Our starting design was a helical minibinder of 94 residues, set against bS16, a protein of the small subunit of the bacterial ribosome.

The target: MSVTIRLKMLGTKNRPCYRVVALDSRKTRDGKSLENLGHYNPLAQPAHILLNEERVMEYLKVGAQPSETVRALLRQKGIRQNQISENGKTRRSSSDKGACPT

The starting binder: SEEEEQEAMDRQMDESMAQFKALLKTMKNGTPEERAEALRELVALMEQNPLHLNIMLAYMREFMEAMPDKSDPLYRELQRAAREQQARAERLAQ

Folding the sequences together gives this model.
């Protein structure tokens, strides 16, 4: 299965906003997304980027290919594809993982 | 056709972003004349693509921070362009 992560326009060309979606790259004819991963409003100040980061990371781990614009959004949010892959075995859910500085 | 229009817009967005990044590469590697022209084209892309403006500004600021010589006149021109485009982005958000 080939998955891409792309923007889907929801607004008009004067006031566009976008949904970030996972799609099967081979099923564009149905137009049905696999999953809604977030929202991007480019005209907000600051630009509004909302991502389900856990789900995005899961798709990236299985080789999903983000579009060029989505790559830029991920960079803005600090999501790096190679870091997810490198540390997959040690990731624990969680707040109690102890990022405590003391 | 709505699907065809969305795909065309998605392609345009990706192409504009790729073009912007290629222009930054020209500014890194080009002759003074090529660099001046690339700056004008970068600004034109930002003016024609309000949807990318904030992201393009972020890329441009990263390029500026990576410049080894900040006394280079190109750095000042980039600062001026970034300030102008930031103000435009704030106006568009209203």
């Amino acid at each position: 299965m080939s998955v891409t992560i792309r923007l889907k326009m929801l607004g008009t060309k004067n006031r566009p906003c976008y949904r970030v979606v996972a799609l099967d790259s081979r099923k564009t004819r149905d137009g049905k997304s696999l999953e809604n991963l977030g929202h991007y409003n480019p005209l907000a100040q600051p630009a509004h980027i909302l991502l389900n980061e856990e789900r995005v990371m899961e798709y990236l781990k299985v080789g999903a290919q983000p579009s060029e614009t989505v790559r830029a959004l991920l960079r803005q949010k600090g999501i790096r594809q190679n870091q997810i892959s490198e540390n997959g075995k040690t990731r624990r859910s969680s707040s109690d993982k102890g990022a405590c500085p003391t | 056709s709505e699907e065809e229009e969305q795909e065309a817009m998605d392609r345009q967005m990706d192409e504009s972003m790729a073009q912007f990044k290629a222009l930054l590469k020209t500014m890194k590697n080009g002759t003074p004349e090529e660099r001046a022209e690339a700056l004008r084209e970068l600004v034109a892309l930002m003016e024609q693509n309000p949807l990318h403006l904030n992201i393009m500004l972020a890329y441009m600021r990263e390029f500026m921070e990576a410049m080894p010589d900040k006394s280079d006149p190109l750095y000042r021109e980039l600062q001026r362009a970034a300030r102008e485009q930031q103000a435009r982005a704030e106006r568009l958000a209203q």

None of these binders was made or assayed; structures and outcomes alike were computed.

Let's look at how it sat. On binder helix 1, Asp10 formed a salt bridge with target Arg6, Met13 rested on target Tyr18, Asp14 hydrogen-bonded to target Thr69, and Met17 and Lys21 met target Glu68. From a loop, the binder's Leu51 lay against the target's Pro16, Tyr18 and Pro42. On helix 3, Asn54 reached the target loop around Gln45, while Ile55, Tyr59 and Glu62 faced the target helix carrying Ala72 and Arg75. Helix 4 also met the Gln45 loop. Each round started from the best design so far and was compared with it.

## Round 1: E2S and H52T

Together, E2S and H52T were predicted to be beneficial, and both were carried forward. Position 2 made no lasting target contact either way. In the binder's loop, His52 had grazed target Thr69, and threonine grazed Tyr40 too. Binder Asp14 also gained packing on target Ser67 and a hydrogen bond to the Glu68 backbone. The smaller threonine may have let the surfaces settle, but neither change was tried alone.

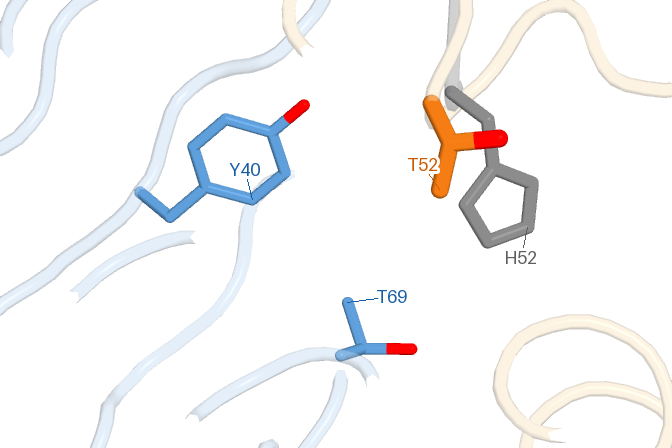
H52T beside target Tyr40 and Thr69, with the old side chain gray, the new one orange and target residues blue. In every panel, a dashed line is a polar contact in that particular model; the discussion ignores those that don't recur across predictions.

## Round 2: E7A and I55Y

With E7A and I55Y, the design was far less likely to bind, by the model. Binder Glu7 had no steady partner, whereas Ile55 had nestled against target Tyr40, Ala72 and Leu73. The variant could not be placed reliably. A tyrosine ring may have crowded that patch, though the two changes were not separated.

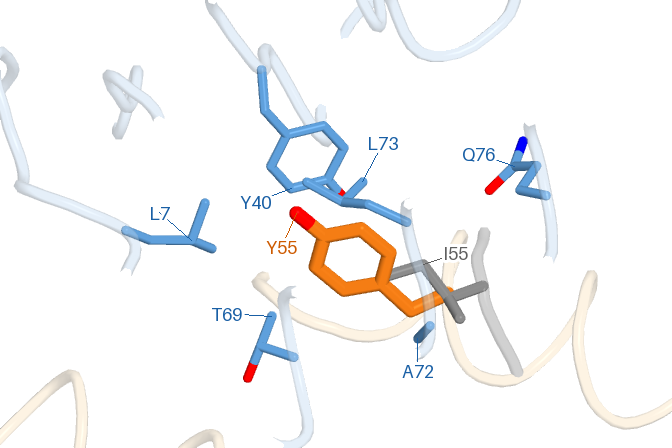
I55Y among target Leu7, Tyr40, Thr69, Ala72, Leu73 and Gln76.

## Round 3: E3R

E3R was predicted to be neutral and was not kept. Early in helix 1, Glu3 had only brushed target Arg29 and Asp30, and arginine found no steady partner. Binder Asp14 lost its recently gained contacts, at no evident cost.

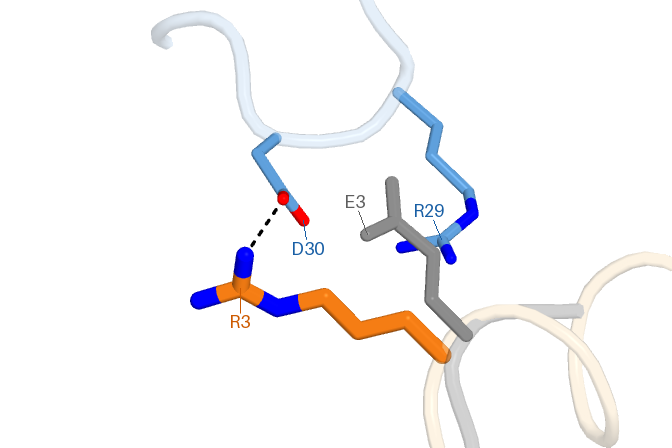
E3R near target Arg29 and Asp30.

## Round 4: N54H

The N54H variant was predicted to bind more weakly. Asparagine had hydrogen-bonded to target Gln45 and the Pro42 backbone; histidine kept only the packing on Ala47. Binder Leu51 also lost target Tyr18, and binder Gln86 its bond to Gln45. Perhaps the larger ring fitted this target loop poorly.

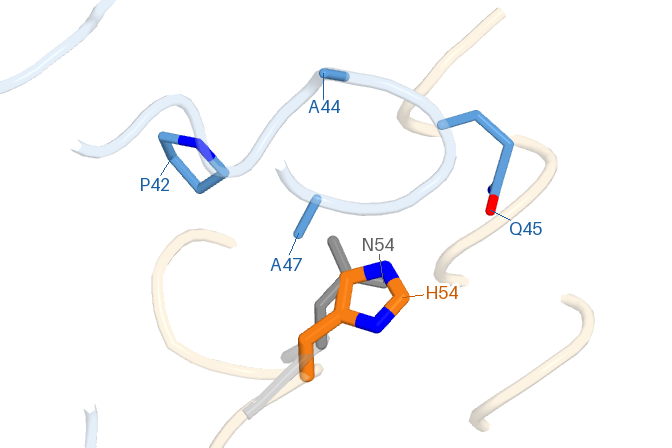
N54H beside target Pro42, Ala44, Gln45 and Ala47.

## Round 5: M13R and L92Y

Pairing M13R with L92Y was predicted to be strongly deleterious, and no trustworthy complex emerged. Met13 had lain on target Tyr18, while Leu92, on helix 4, had just skimmed target Leu43. Burying a charge at 13 could be costly, but the tyrosine may have contributed.

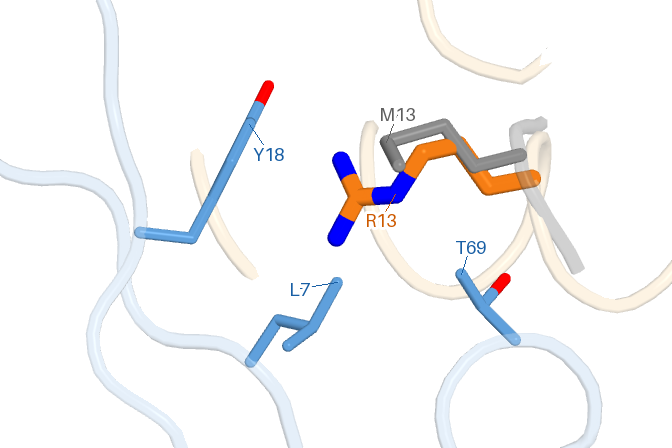
M13R with target Leu7, Tyr18 and Thr69.

## Round 6: M13I

M13I alone made binding far less likely, by the model, and left the binder's placement uncertain. Notice that isoleucine is hydrophobic too. It branches near the backbone, however, and may have lacked the flexible reach that brought methionine onto target Tyr18.

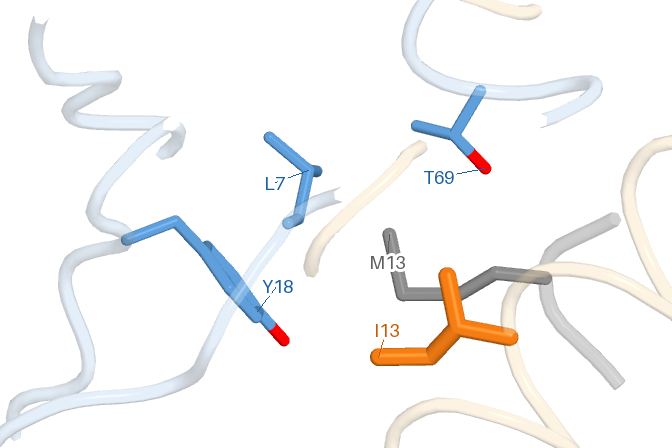
M13I with target Leu7, Tyr18 and Thr69.

## Round 7: K21R

Predicted binding was about the same after K21R, so lysine stayed. Both side chains formed a salt bridge with target Glu68, and both sat near the like charge of target Arg71. The electrostatic balance was apparently preserved.

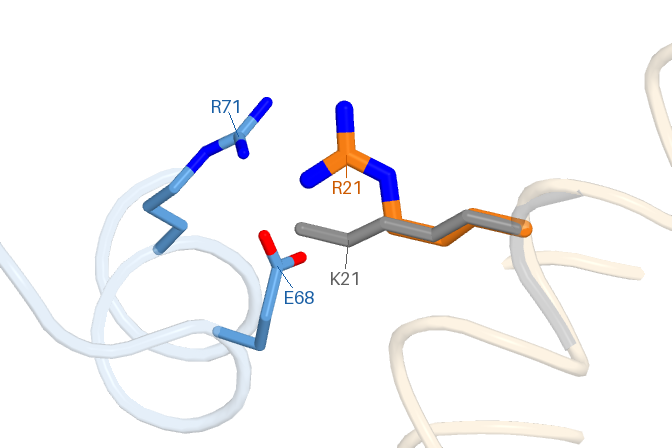
K21R near target Glu68 and Arg71, with the old binder laid onto the new pose.

## Round 8: T52Y

With T52Y, the design was predicted to bind much more weakly. Threonine had lightly touched target Tyr40 and Thr69; tyrosine gave no dependable arrangement. Histidine had fitted here earlier, so the still larger tyrosine may have exceeded the available room.

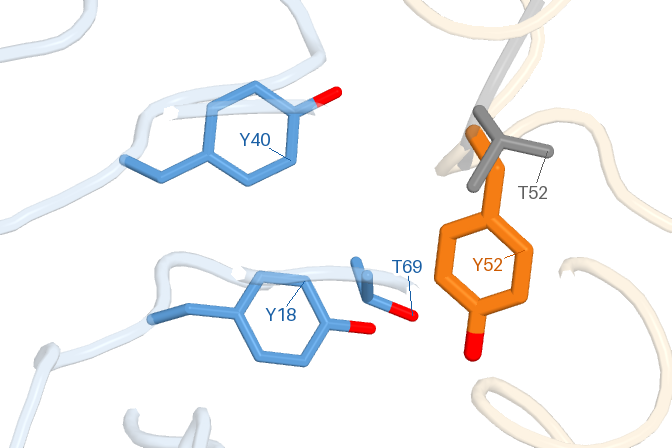
T52Y beside target Tyr18, Tyr40 and Thr69.

## Round 9: D14H

D14H was predicted to be severely deleterious. Aspartate had sat against target Ser67 and Glu68, hydrogen-bonding to the Thr69 side chain and the backbone of Glu68 and Thr69. This is the start of a target helix, where exposed backbone amides suit short polar partners. Histidine yielded no convincing complex, plausibly because its ring could not match that geometry.

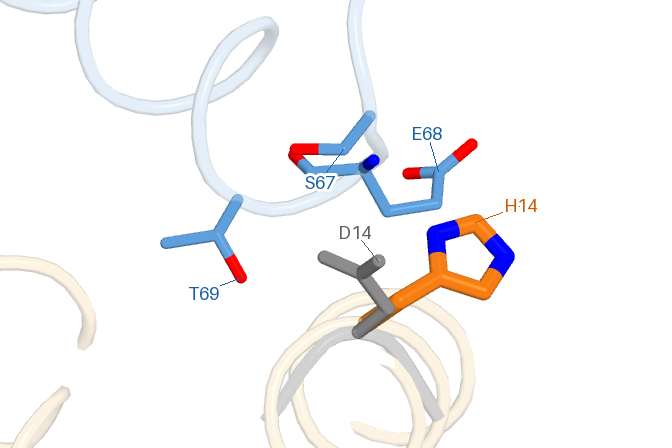
D14H by target Ser67, Glu68 and Thr69, with the variant laid onto the earlier design's pose.

## Round 10: N54L and A89L

N54L with A89L left the design much less likely to bind, by the model, and without a reliable placement. Leucine's side chain cannot make the hydrogen bonds Asn54 had offered target Pro42 and Gln45. Binder Ala89, on helix 4, had grazed that same Gln45. Extra bulk at either position might have crowded the loop.

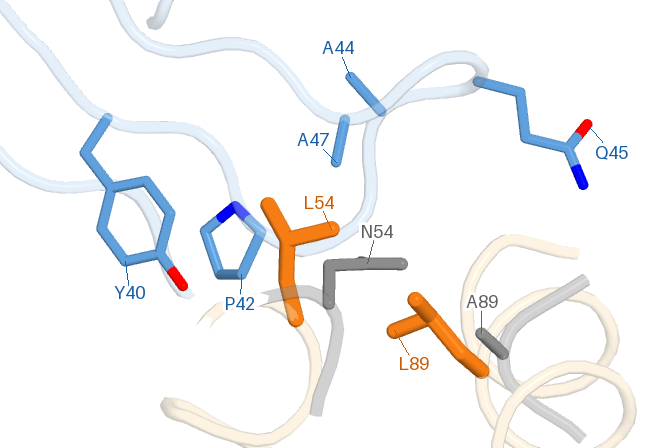
N54L and A89L around target Tyr40, Pro42, Ala44, Gln45 and Ala47.

## Round 11: I55H

For I55H, the prediction was far weaker binding, with no clear bound arrangement. Isoleucine had offered a hydrocarbon surface to target Tyr40, Ala72 and Leu73. A rigid, polar ring probably suited that patch badly.

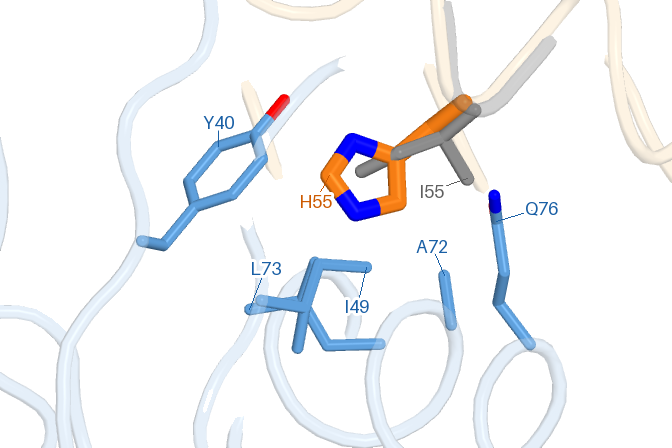
I55H among target Tyr40, Ile49, Ala72, Leu73 and Gln76, with the variant laid onto the earlier design's pose.

## Round 12: E3K and M17H

The combination of E3K and M17H was predicted to be highly deleterious, leaving the new contacts unknown. Glu3 had been peripheral, while Met17 had leaned on target Thr69. Since position 3 had tolerated arginine, we might suspect the histidine, although it was never tried alone.

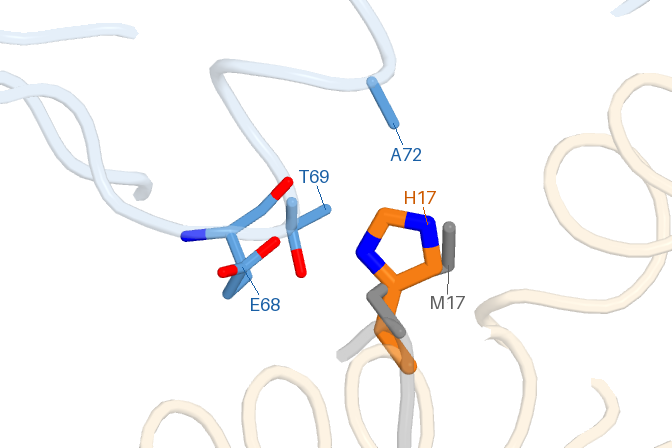
M17H near target Glu68, Thr69 and Ala72.

## Round 13: I55S

I55S came out neutral in the prediction and was set aside. Serine gave up the packing on target Tyr40, Ala72 and Leu73 but hydrogen-bonded to Gln76. Among other shifts, binder Leu51 traded target Tyr18 for Leu43. The new contacts may have offset the losses.

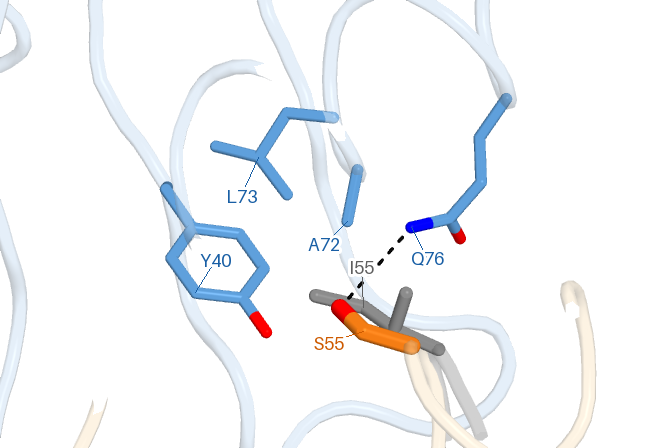
I55S with target Tyr40, Ala72, Leu73 and Gln76.

## Round 14: Y59L and Q94R

After Y59L and Q94R, the design was about as likely to bind, by the model, and neither change was retained. Tyr59 had rested on target Ala72 and Arg75, which leucine only skimmed. The binder's terminal residue lost a faint contact with target Arg15. Contacts along helix 1 rearranged, possibly compensating.

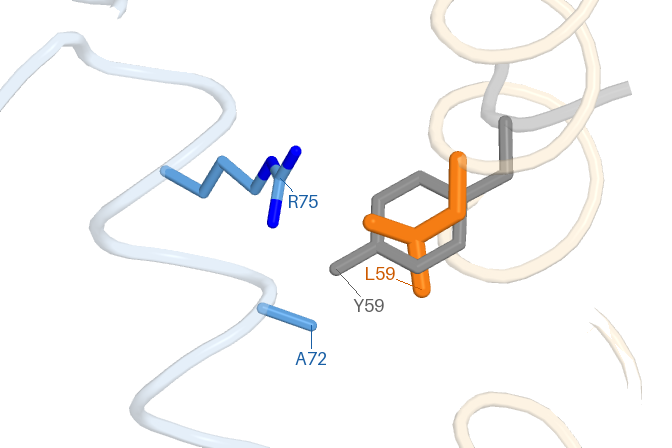
Y59L beside target Ala72 and Arg75.

## Round 15: D14N

The D14N variant was predicted to bind more tightly and became the best design so far. Asparagine kept the hydrogen bonds to target Thr69 and added one to Ser67, though the bond to the Glu68 backbone was absent. An amide can both donate and accept hydrogen bonds, and removing a negative charge beside Glu68 may also have helped.

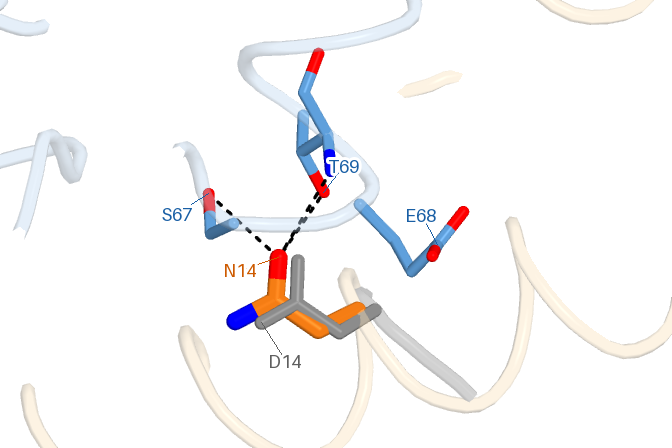
D14N by target Ser67, Glu68 and Thr69.

## Round 16: I55L

I55L was predicted to be beneficial, and it was carried forward. Leucine held on to target Tyr40, Ala72 and Leu73 and extended the packing to Gln76. Moving the branch outward seemingly covered the patch better without the bulk of a ring.

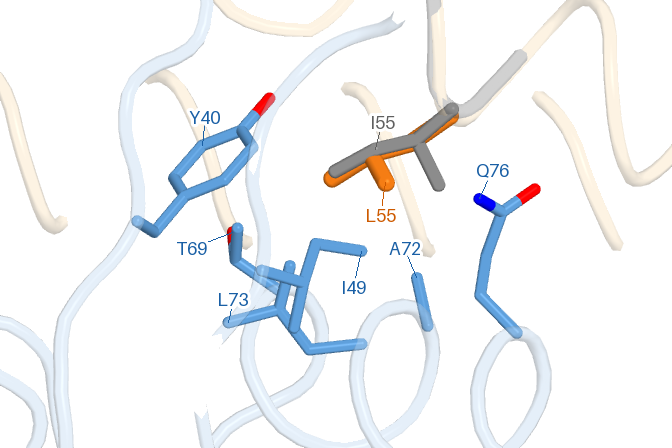
I55L among target Tyr40, Ile49, Thr69, Ala72, Leu73 and Gln76.

## Round 17: N54A

N54A made little difference to predicted binding, and asparagine remained. Alanine lost the hydrogen bond to the target's Pro42 backbone and scarcely reached Ala47. That suggests histidine's earlier penalty came more from bulk than from missing hydrogen bonds.

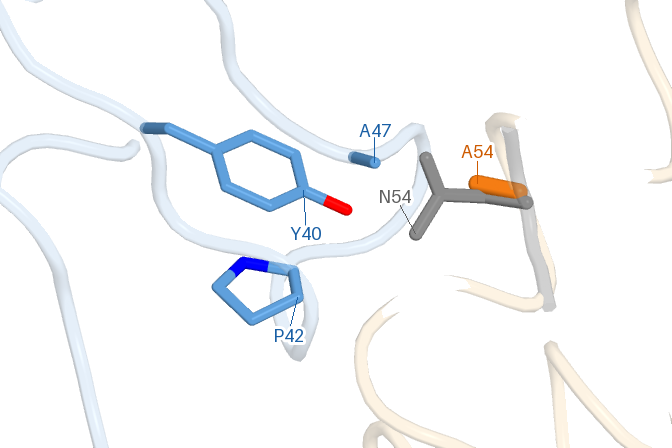
N54A beside target Tyr40, Pro42 and Ala47.

## Round 18: E3A

E3A was predicted to be neutral and was not adopted. Neither side chain engaged the target steadily, as we would expect at the fringe of the interface.

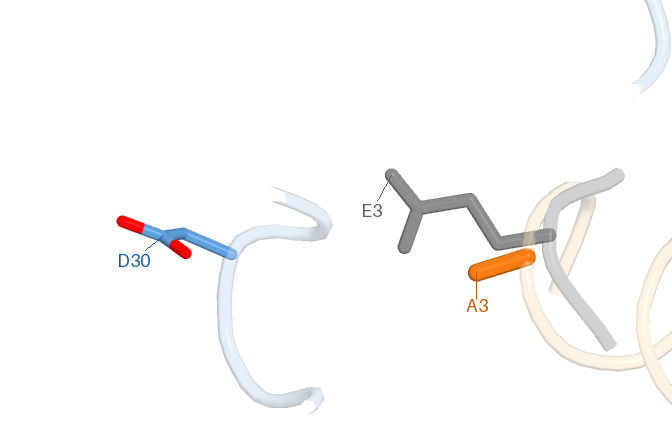
E3A near target Asp30.

## What the target asked for

The best design overall carried E2S, D14N, H52T and I55L, and by the model it was far more likely to bind than the start.

Its sequence: SSEEEQEAMDRQMNESMAQFKALLKTMKNGTPEERAEALRELVALMEQNPLTLNLMLAYMREFMEAMPDKSDPLYRELQRAAREQQARAERLAQ

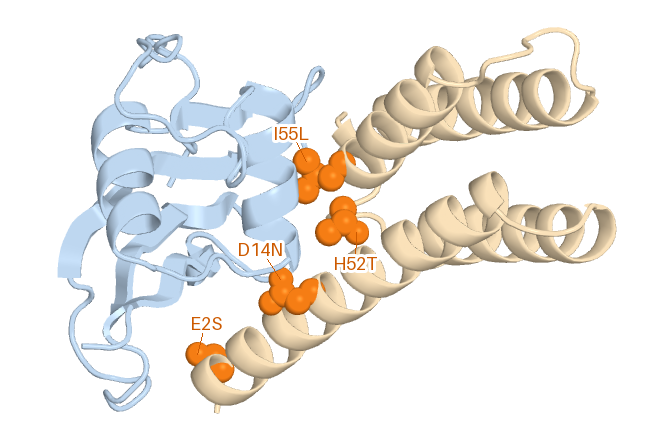
The whole final complex, with the target pale blue, the binder pale orange and side chains that differ from the start as orange spheres.

So what should we take away? The predictions favored a compact, neutral amide at binder position 14, hydrogen-bonding where the target's Ser67 leads into a helix. They favored methionine at 13 against target Tyr18, and leucine at 55 across target Tyr40, Ala72, Leu73 and Gln76. Modest side chains suited the neighboring sites: threonine at 52, and asparagine or alanine at 54.

Around these, binder Met17 and Leu51 supplied packing, while Asp10, Lys21 and Glu62 paired with target Arg6, Glu68 and Arg75, although no round isolated their importance. Binder position 3 tolerated very different side chains. The predictions argued against isoleucine at 13, tyrosine at 52, and histidine at 14, 54 or 55, and, less directly, against charge at 13, histidine at 17 and tyrosine at 55.